A minibinder for a Leviviricetes coat protein

The target is the coat protein from Leviviricetes: MALSDNISLNDAAAASQTFNLVSSSGNQRDRFDIASTLAAPRTFIIRHEQIGKGAQRADRHNLLFKKIADDANLVPQTCQVSVVITVPRDVAVAAEVDDLIAFTKNFLANSTYVTQLLRGES

The starting binder is: SDDDDEEEIEELKEIYEKLSKRAKKVLKILKKLGKKVSKAVKVFSEFLIKFINFFGKKLGDPDPDPEELRENAETLKEFLDNFEEKLEKYIKQ

Predicted structure:
């Protein structure tokens, strides 16, 4: 079973936006928000890779959301958010990734934490 | 039936060809505008081209899924409708 070709996600205003599958090769699938404005395209890329050697082999999963928009002077500006998940091959240790994903989700769901983060707090 | 599916797939190929011709016209306009086209607009057009190629490849699959192809055709039409409308406004300023 694979991820759906088209993935719909709510934006910050709780409006649903659809990222349509536009390219698929081996370990990478590119999705595009076809409703995004001509001057502000929005993309979503998922990539998988195997990293490490021997006992240190792991799978890496990369989610990348990107928006390129012209500013008032017609200079392109890039915003991006990426999530990189590394899962070791050892089955018992791999189960620990679920908690890390949950922590990431819960931190980002807290608007106060996100505001503090973007202000440069740590 | 299999006969109805084959007719639908052939109709979708015709729709794809018409939409591809529309896309080529719009892409020629962008090429003629040249250096005045921002990076953001170029990225938008690159992804439109990716989708056209992706859909075209699926039309050539040995056992195409007519429901999937119909969804792709509707998506390409929406993509182009938005692109053409926004490009017209972009040119007019």
């Amino acid at each position: 079973m694979a991820l759906s070709d088209n993935i719909s996600l709510n934006d910050a205003a709780a409006a649903s936006q659809t990222f349509n599958l536009v390219s698929s090769s081996g370990n990478q699938r590119d999705r595009f928000d076809i409703a995004s404005t001509l001057a502000a395209p929005r993309t979503f890329i998922i990539r998988h890779e195997q990293i490490g050697k021997g006992a240190q082999r792991a799978d890496r999963h990369n989610l990348l959301f990107k928006k390129i928009a012209d500013d008032a002077n017609l200079v392109p500006q890039t915003c991006q958010v990426s999530v990189v998940i590394t899962v070791p091959r050892d089955v018992a240790v791999a189960a620990e990734v679920d908690d890390l994903i949950a922590f990431t989700k819960n931190f980002l769901a807290n608007s106060t934490y996100v505001t503090q983060l973007l202000r440069g707090e740590s | 039936s299999d006969d109805d599916d084959e007719e639908e797939i052939e109709e979708l190929k015709e729709i794809y060809e018409k939409l591809s011709k529309r896309a080529k016209k719009v892409l020629k306009i962008l090429k003629k505008l040249g250096k005045k086209v921002s990076k953001a607009v170029k990225v938008f057009s690159e992804f439109l081209i990716k989708f056209i190629n992706f859909f075209g490849k699926k039309l050539g699959d040995p056992d195409p899924d007519p429901e999937e192809l119909r969804e792709n055709a509707e998506t390409l039409k929406e993509f182009l409708d938005n692109f053409e409308e926004k490009l017209e406004k972009y040119i007019k300023q």

Every structure and binding effect described here is predicted by computation, not measured.

Round 1 makes the replacements A40N/V41F in helix 2 of the starting binder, our initial reference. Ala40 touches the target's Ala39, Pro41 and Ile68, and Val41 its Leu38. Predicted binding is weaker. The model cannot place this variant reliably; the larger side chains may crowd a close fit.

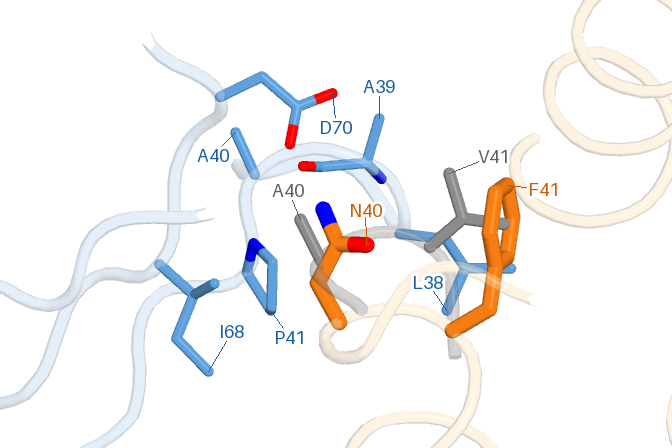
A40N/V41F beside target Leu38, Pro41 and Ile68, with old side chains gray, new ones orange and target residues blue. The close-ups each come from a single predicted structure, whose polar contacts are dashed; the description keeps to bonds found in a majority of the models.

Round 2 tries F47Y/F79M. Binder Phe47 lies against target Val22, Phe32 and Thr43, and Phe79 against target Phe32 and Ile34. The variant is a poorer predicted binder, with no dependable binding geometry. Either replacement could disturb the packing around target Phe32.

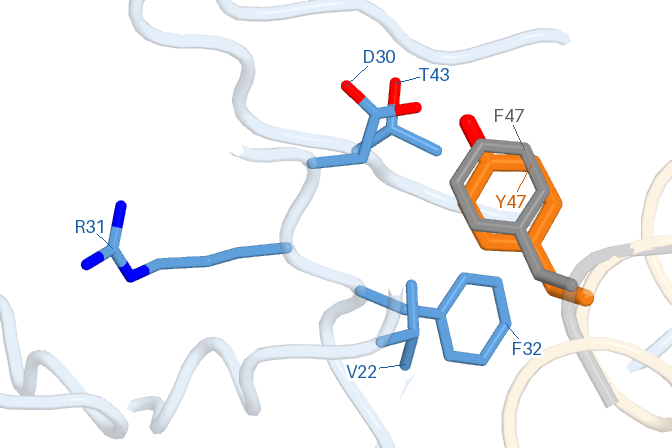
F47Y near target Val22, Phe32 and Thr43.

Round 3, F47R/K58Y, changes the same Phe47 along with Lys58, which has no lasting target contact. Predicted binding is reduced. The new contacts are uncertain, but burying a charge in a largely nonpolar patch is probably costly.

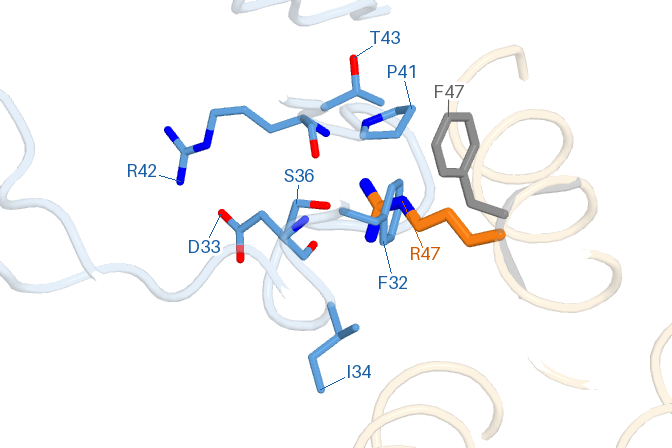
F47R, overlaid on the reference's pose, near target Phe32, Pro41 and Thr43.

In round 4, F54L replaces a binder ring that rests on target Leu21 and Val22. This design is predicted to bind worse. Its placement is unresolved, though leucine may cover that strand less well than a broad ring.

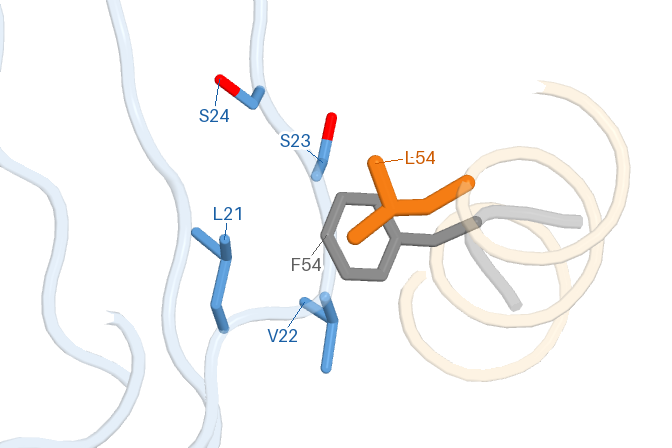
F54L alongside target Leu21 through Ser24.

Round 5, E71D, shortens a helix 3 side chain that makes no consistent target contact. Predicted binding is essentially unchanged, and the reference stays. Asp71 only grazes target Asn6, and keeping the same charge at the periphery probably alters little.

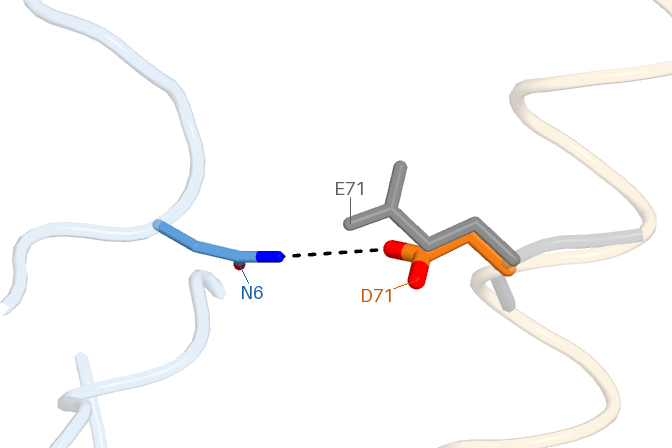
E71D next to target Asn6.

Round 6 combines A40W/F54I/E68K. Binder Ala40 sits against target Pro41 and its neighbors, Phe54 covers target Leu21 and Val22, and Glu68 lies near the similarly negative target Asp5. Predicted binding is weaker, and no trustworthy complex emerges. Bulk at position 40 or loss of the ring at 54 could outweigh any benefit from the charge reversal.

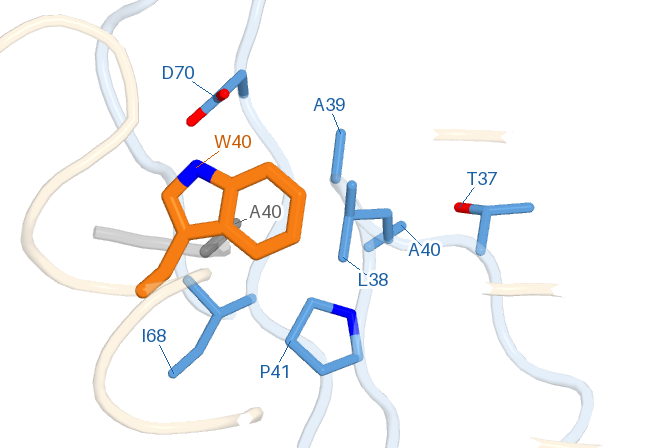
A40W, overlaid on the reference's pose, near target Ala39, Pro41 and Ile68.

Round 7, F47I/F79Y, returns to the binder rings flanking target Phe32. The result is a poorer predicted binder. Its contacts cannot be read reliably, but this patch seems sensitive to side-chain shape or added polarity.

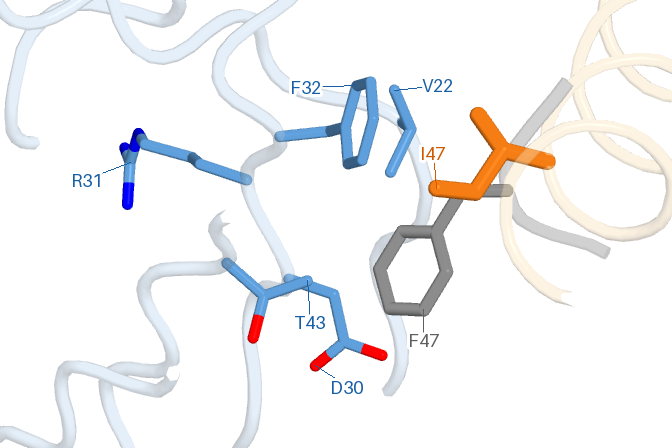
F47I near target Val22, Phe32 and Thr43.

Round 8 tests A40K/F44I/F79Y. Besides binder Ala40 and Phe79, it alters Phe44, which spans target Phe32, Thr37, Leu38 and Pro41. Predicted binding is reduced, so the starting design remains the reference. With no convincing placement, crowding at 40 and lost ring packing at 44 are only possibilities.

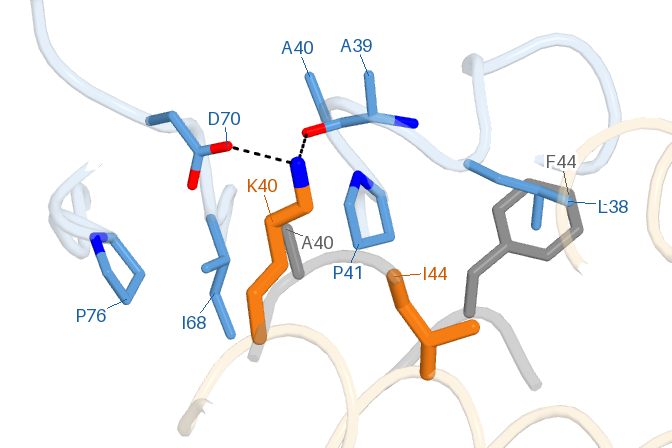
A40K/F44I near target Leu38, Pro41 and Ile68.

Round 9 introduces K57R/E78Q/K86Q. Binder Lys57 has no regular target partner, Glu78 touches target Ile34, and Lys86 lies on target Thr37 and Leu38. Predicted binding is far stronger, and this becomes the reference. Gln86 keeps that packing and adds hydrogen bonds to the backbone of target Ser36 and Leu38, while Arg57 stays unengaged and Gln78 just brushes Ile34. An amide pairing with exposed loop backbone is a plausible explanation, although no replacement is tested alone.

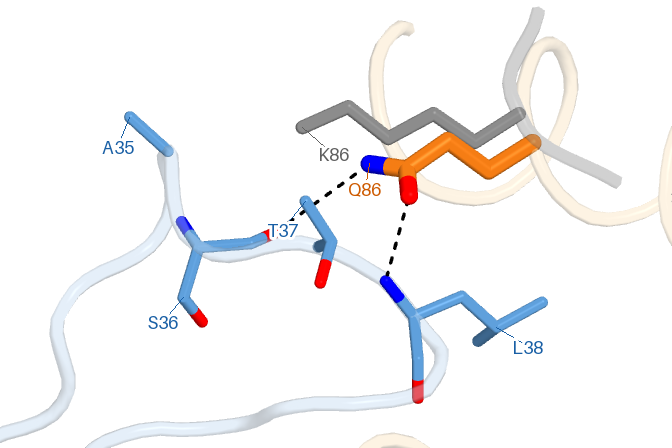
K86Q beside the target loop from Ala35 to Leu38.

Round 10, V41Y, enlarges the binder valine that touches target Leu38. The design is predicted to bind far worse. Tyr41 reaches target Leu38 and Ala39, and binder Lys39 gains target Ile68, but binder Tyr90 loses Leu38. The bulky ring may change how the target loop sits between the helices.

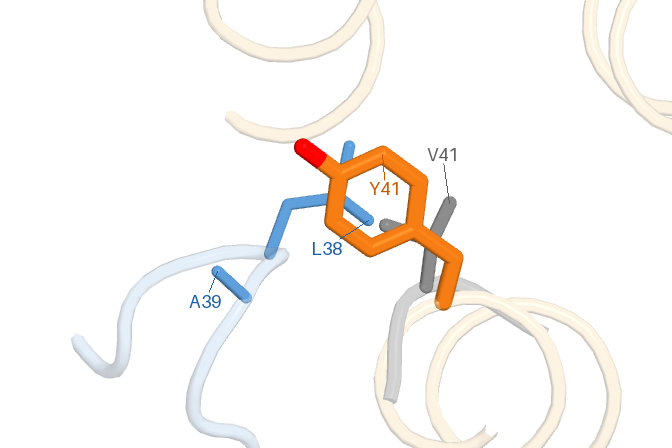
V41Y beside target Leu38 and Ala39.

Round 11 makes K58R/E68K, replacing the binder's unengaged Lys58 and the Glu68 that faces target Asp5. Predicted binding is improved, and both replacements are carried forward. Arg58 and Lys68 each form a salt bridge with Asp5, while binder Glu71 now approaches that same acid and hydrogen-bonds to target Asn6. Trading repulsion at 68 for a pair of attractive charges probably explains the gain.

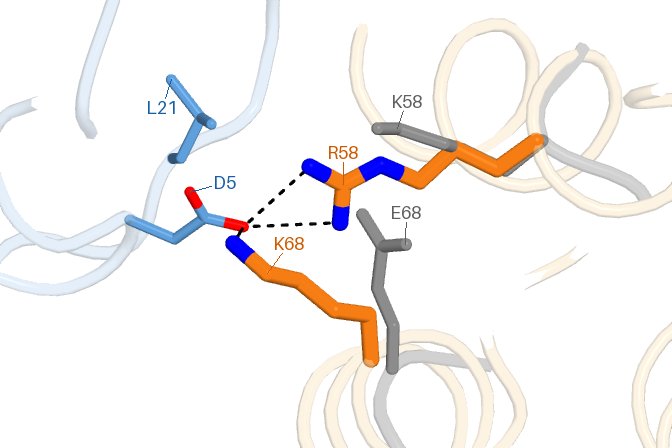
K58R/E68K with target Asp5 and Leu21.

In round 12, F51Y adds a hydroxyl to a binder ring touching target Val22. Predicted binding is weaker. Tyr51 contacts target Leu21 as well as Val22, but binder Lys68 loses its salt bridge to target Asp5. Accommodating the hydroxyl beside nonpolar residues may shift this end of the interface.

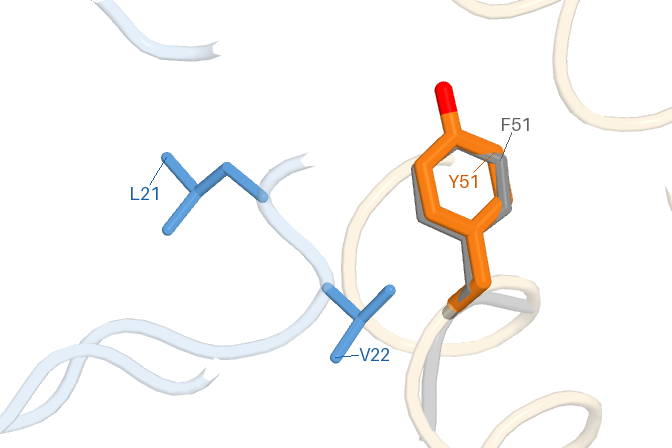
F51Y against target Leu21 and Val22.

Round 13, F44M/F47Y/K68R, alters two binder rings on target Phe32 and the lysine paired with target Asp5. This is a poorer predicted binder. Tyr47 and Arg68 keep their predecessors' partners, whereas Met44 retains target Phe32 and Leu38, gains Ser36, and loses Thr37 and Pro41. Reduced loop coverage or a partly buried hydroxyl could be responsible.

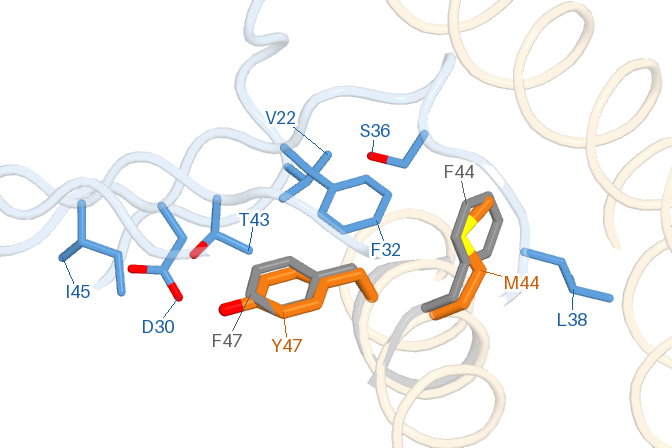
F44M/F47Y among target Val22, Phe32, Ser36, Leu38 and Thr43.

Round 14 tries Q78L/Q86L. Binder Gln78 skims target Ile34, and Gln86 hydrogen-bonds to the target loop's backbone. Predicted binding is greatly reduced, and the model finds no reliable arrangement. Leucine's side chain cannot make those hydrogen bonds, which suggests that Gln86 matters, although position 78 changes too.

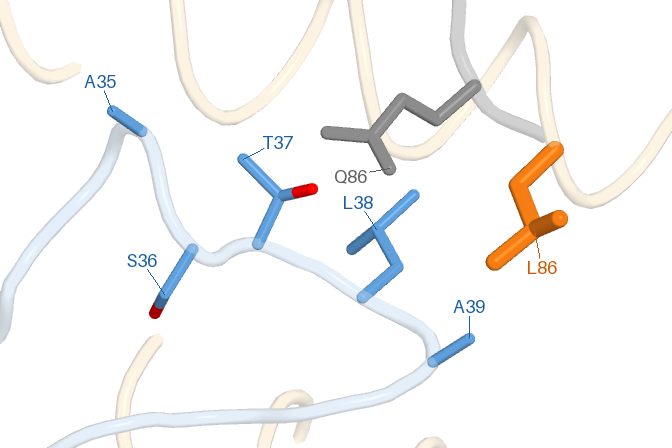
Q86L beside target Ala35 through Ala39.

Round 15, A40G, removes the binder methyl group that touches target Ala39, Pro41 and Ile68. The variant is predicted to bind better and becomes the reference. Gly40 only lightly meets target Leu38 and Pro41. Binder Lys39 gains target Ile68 and Phe44 gains target Ser36, while binder Ser38, Val43 and Leu87 lose target Asp70, Ile68 and Leu38, respectively. These exchanges do not clearly explain the gain; perhaps glycine lets the helix settle more comfortably against the loop.

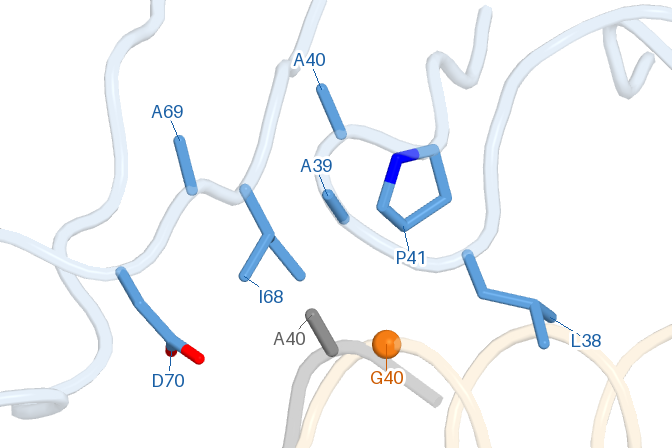
A40G near target Leu38, Pro41, Ile68 and Asp70.

Round 16 places K18V in helix 1, where Lys18 lies away from the target. Predicted binding is about the same, and the replacement is not kept. Val18 is also remote, which probably explains the indifference, although binder Val43 regains target Ile68.

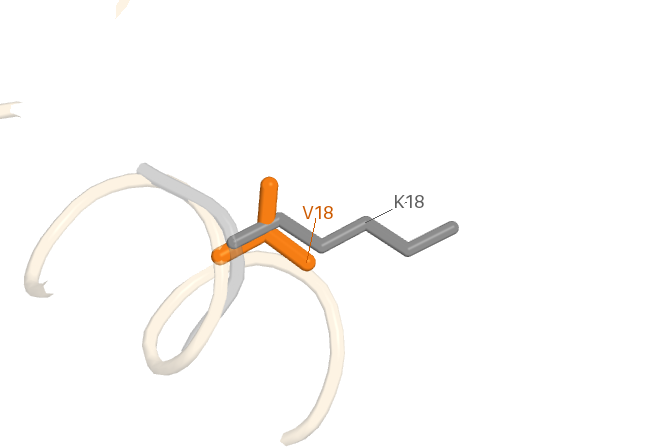
K18V, with no target residue near enough to draw.

Round 17 combines V41T/K68D/F79Y. Binder Val41 touches target Leu38, Lys68 pairs with target Asp5, and Phe79 rests on target Phe32 and Ile34. Predicted binding is much weaker. Thr41 hydrogen-bonds to the Leu38 backbone, and Tyr79 to target Asn20 and the Phe32 backbone, but Asp68 disengages. Binder Phe54 also loses target Ser24, and binder Asn82 its hydrogen bond to target Ile34. The new bonds may not repay the lost salt bridge and the cost of burying polar groups.

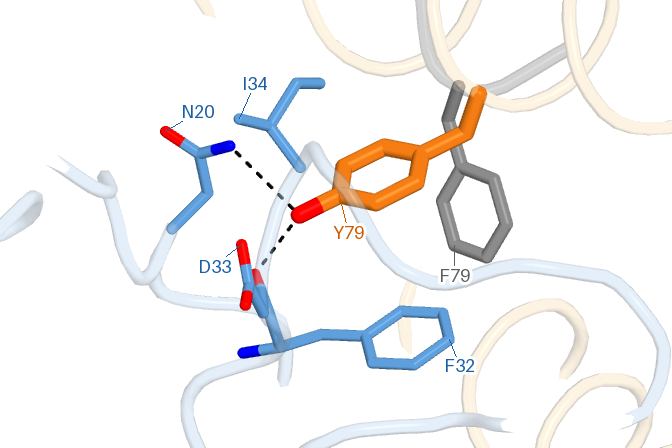
F79Y among target Asn20, Phe32, Asp33 and Ile34.

Round 18 tests V41I/R58G/Q86H. Binder Val41 meets target Leu38, Arg58 pairs with target Asp5 while lying near target Arg29, and Gln86 bonds to the target loop's backbone. The variant is a far poorer predicted binder. Ile41 and His86 preserve the packing, but the hydrogen bonds from 86 and the salt bridge from 58 disappear, as does binder Phe54's contact with target Ser24. Losing polar anchors at both ends of the interface is a likely cause.

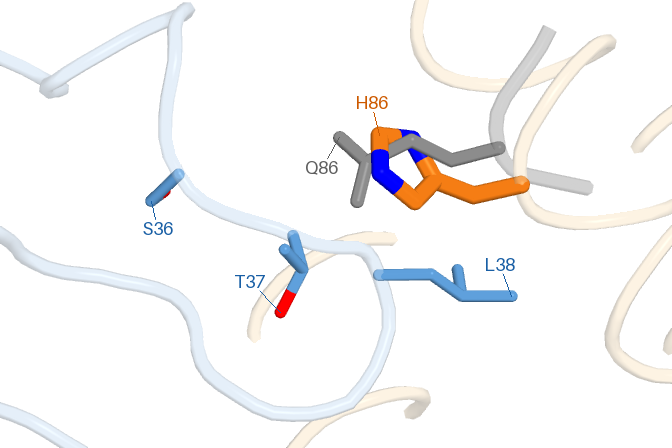
Q86H beside target Ser36, Thr37 and Leu38.

The best design is the round 15 reference, carrying A40G/K57R/K58R/E68K/E78Q/K86Q. It is predicted to bind far better than the start, with a confidently modelled interface. Its sequence is: SDDDDEEEIEELKEIYEKLSKRAKKVLKILKKLGKKVSKGVKVFSEFLIKFINFFGRRLGDPDPDPEKLRENAETLKQFLDNFEEQLEKYIKQ

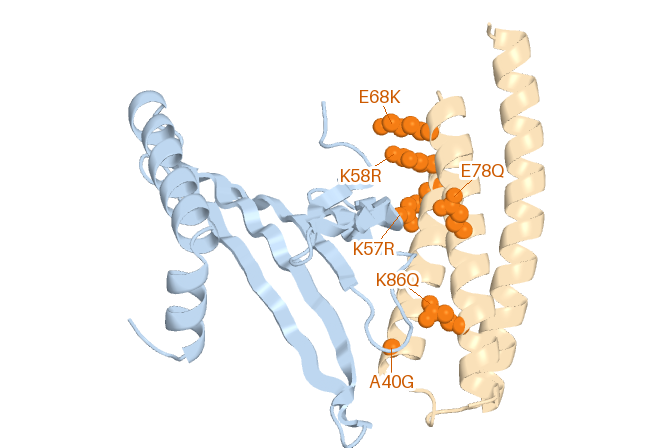
The final complex, with the target pale blue, the binder pale orange and side chains that differ from the start as orange spheres.

For this target, the predictions favor a nonpolar center with polar anchors at its edges. Binder positions 44, 47, 51, 54 and 79 do best as phenylalanine, covering the surface around target Val22 and Phe32. Single replacements support this at 51 and 54, while the evidence elsewhere comes from combinations. Around target Leu38 and Pro41, the favored binder has a tiny Gly40 and a compact Val41, with Val43 and Phe83 adding packing.

At the edges, the predictions favor Gln86 for hydrogen bonding to the target loop's backbone, and positive side chains at binder positions 58 and 68 facing target Asp5, though none of these is tested alone. They argue against bulk at 40 or 41, hydroxyls or non-aromatic substitutes at the central phenylalanines, and giving up the polar anchors, even when new contacts appear elsewhere.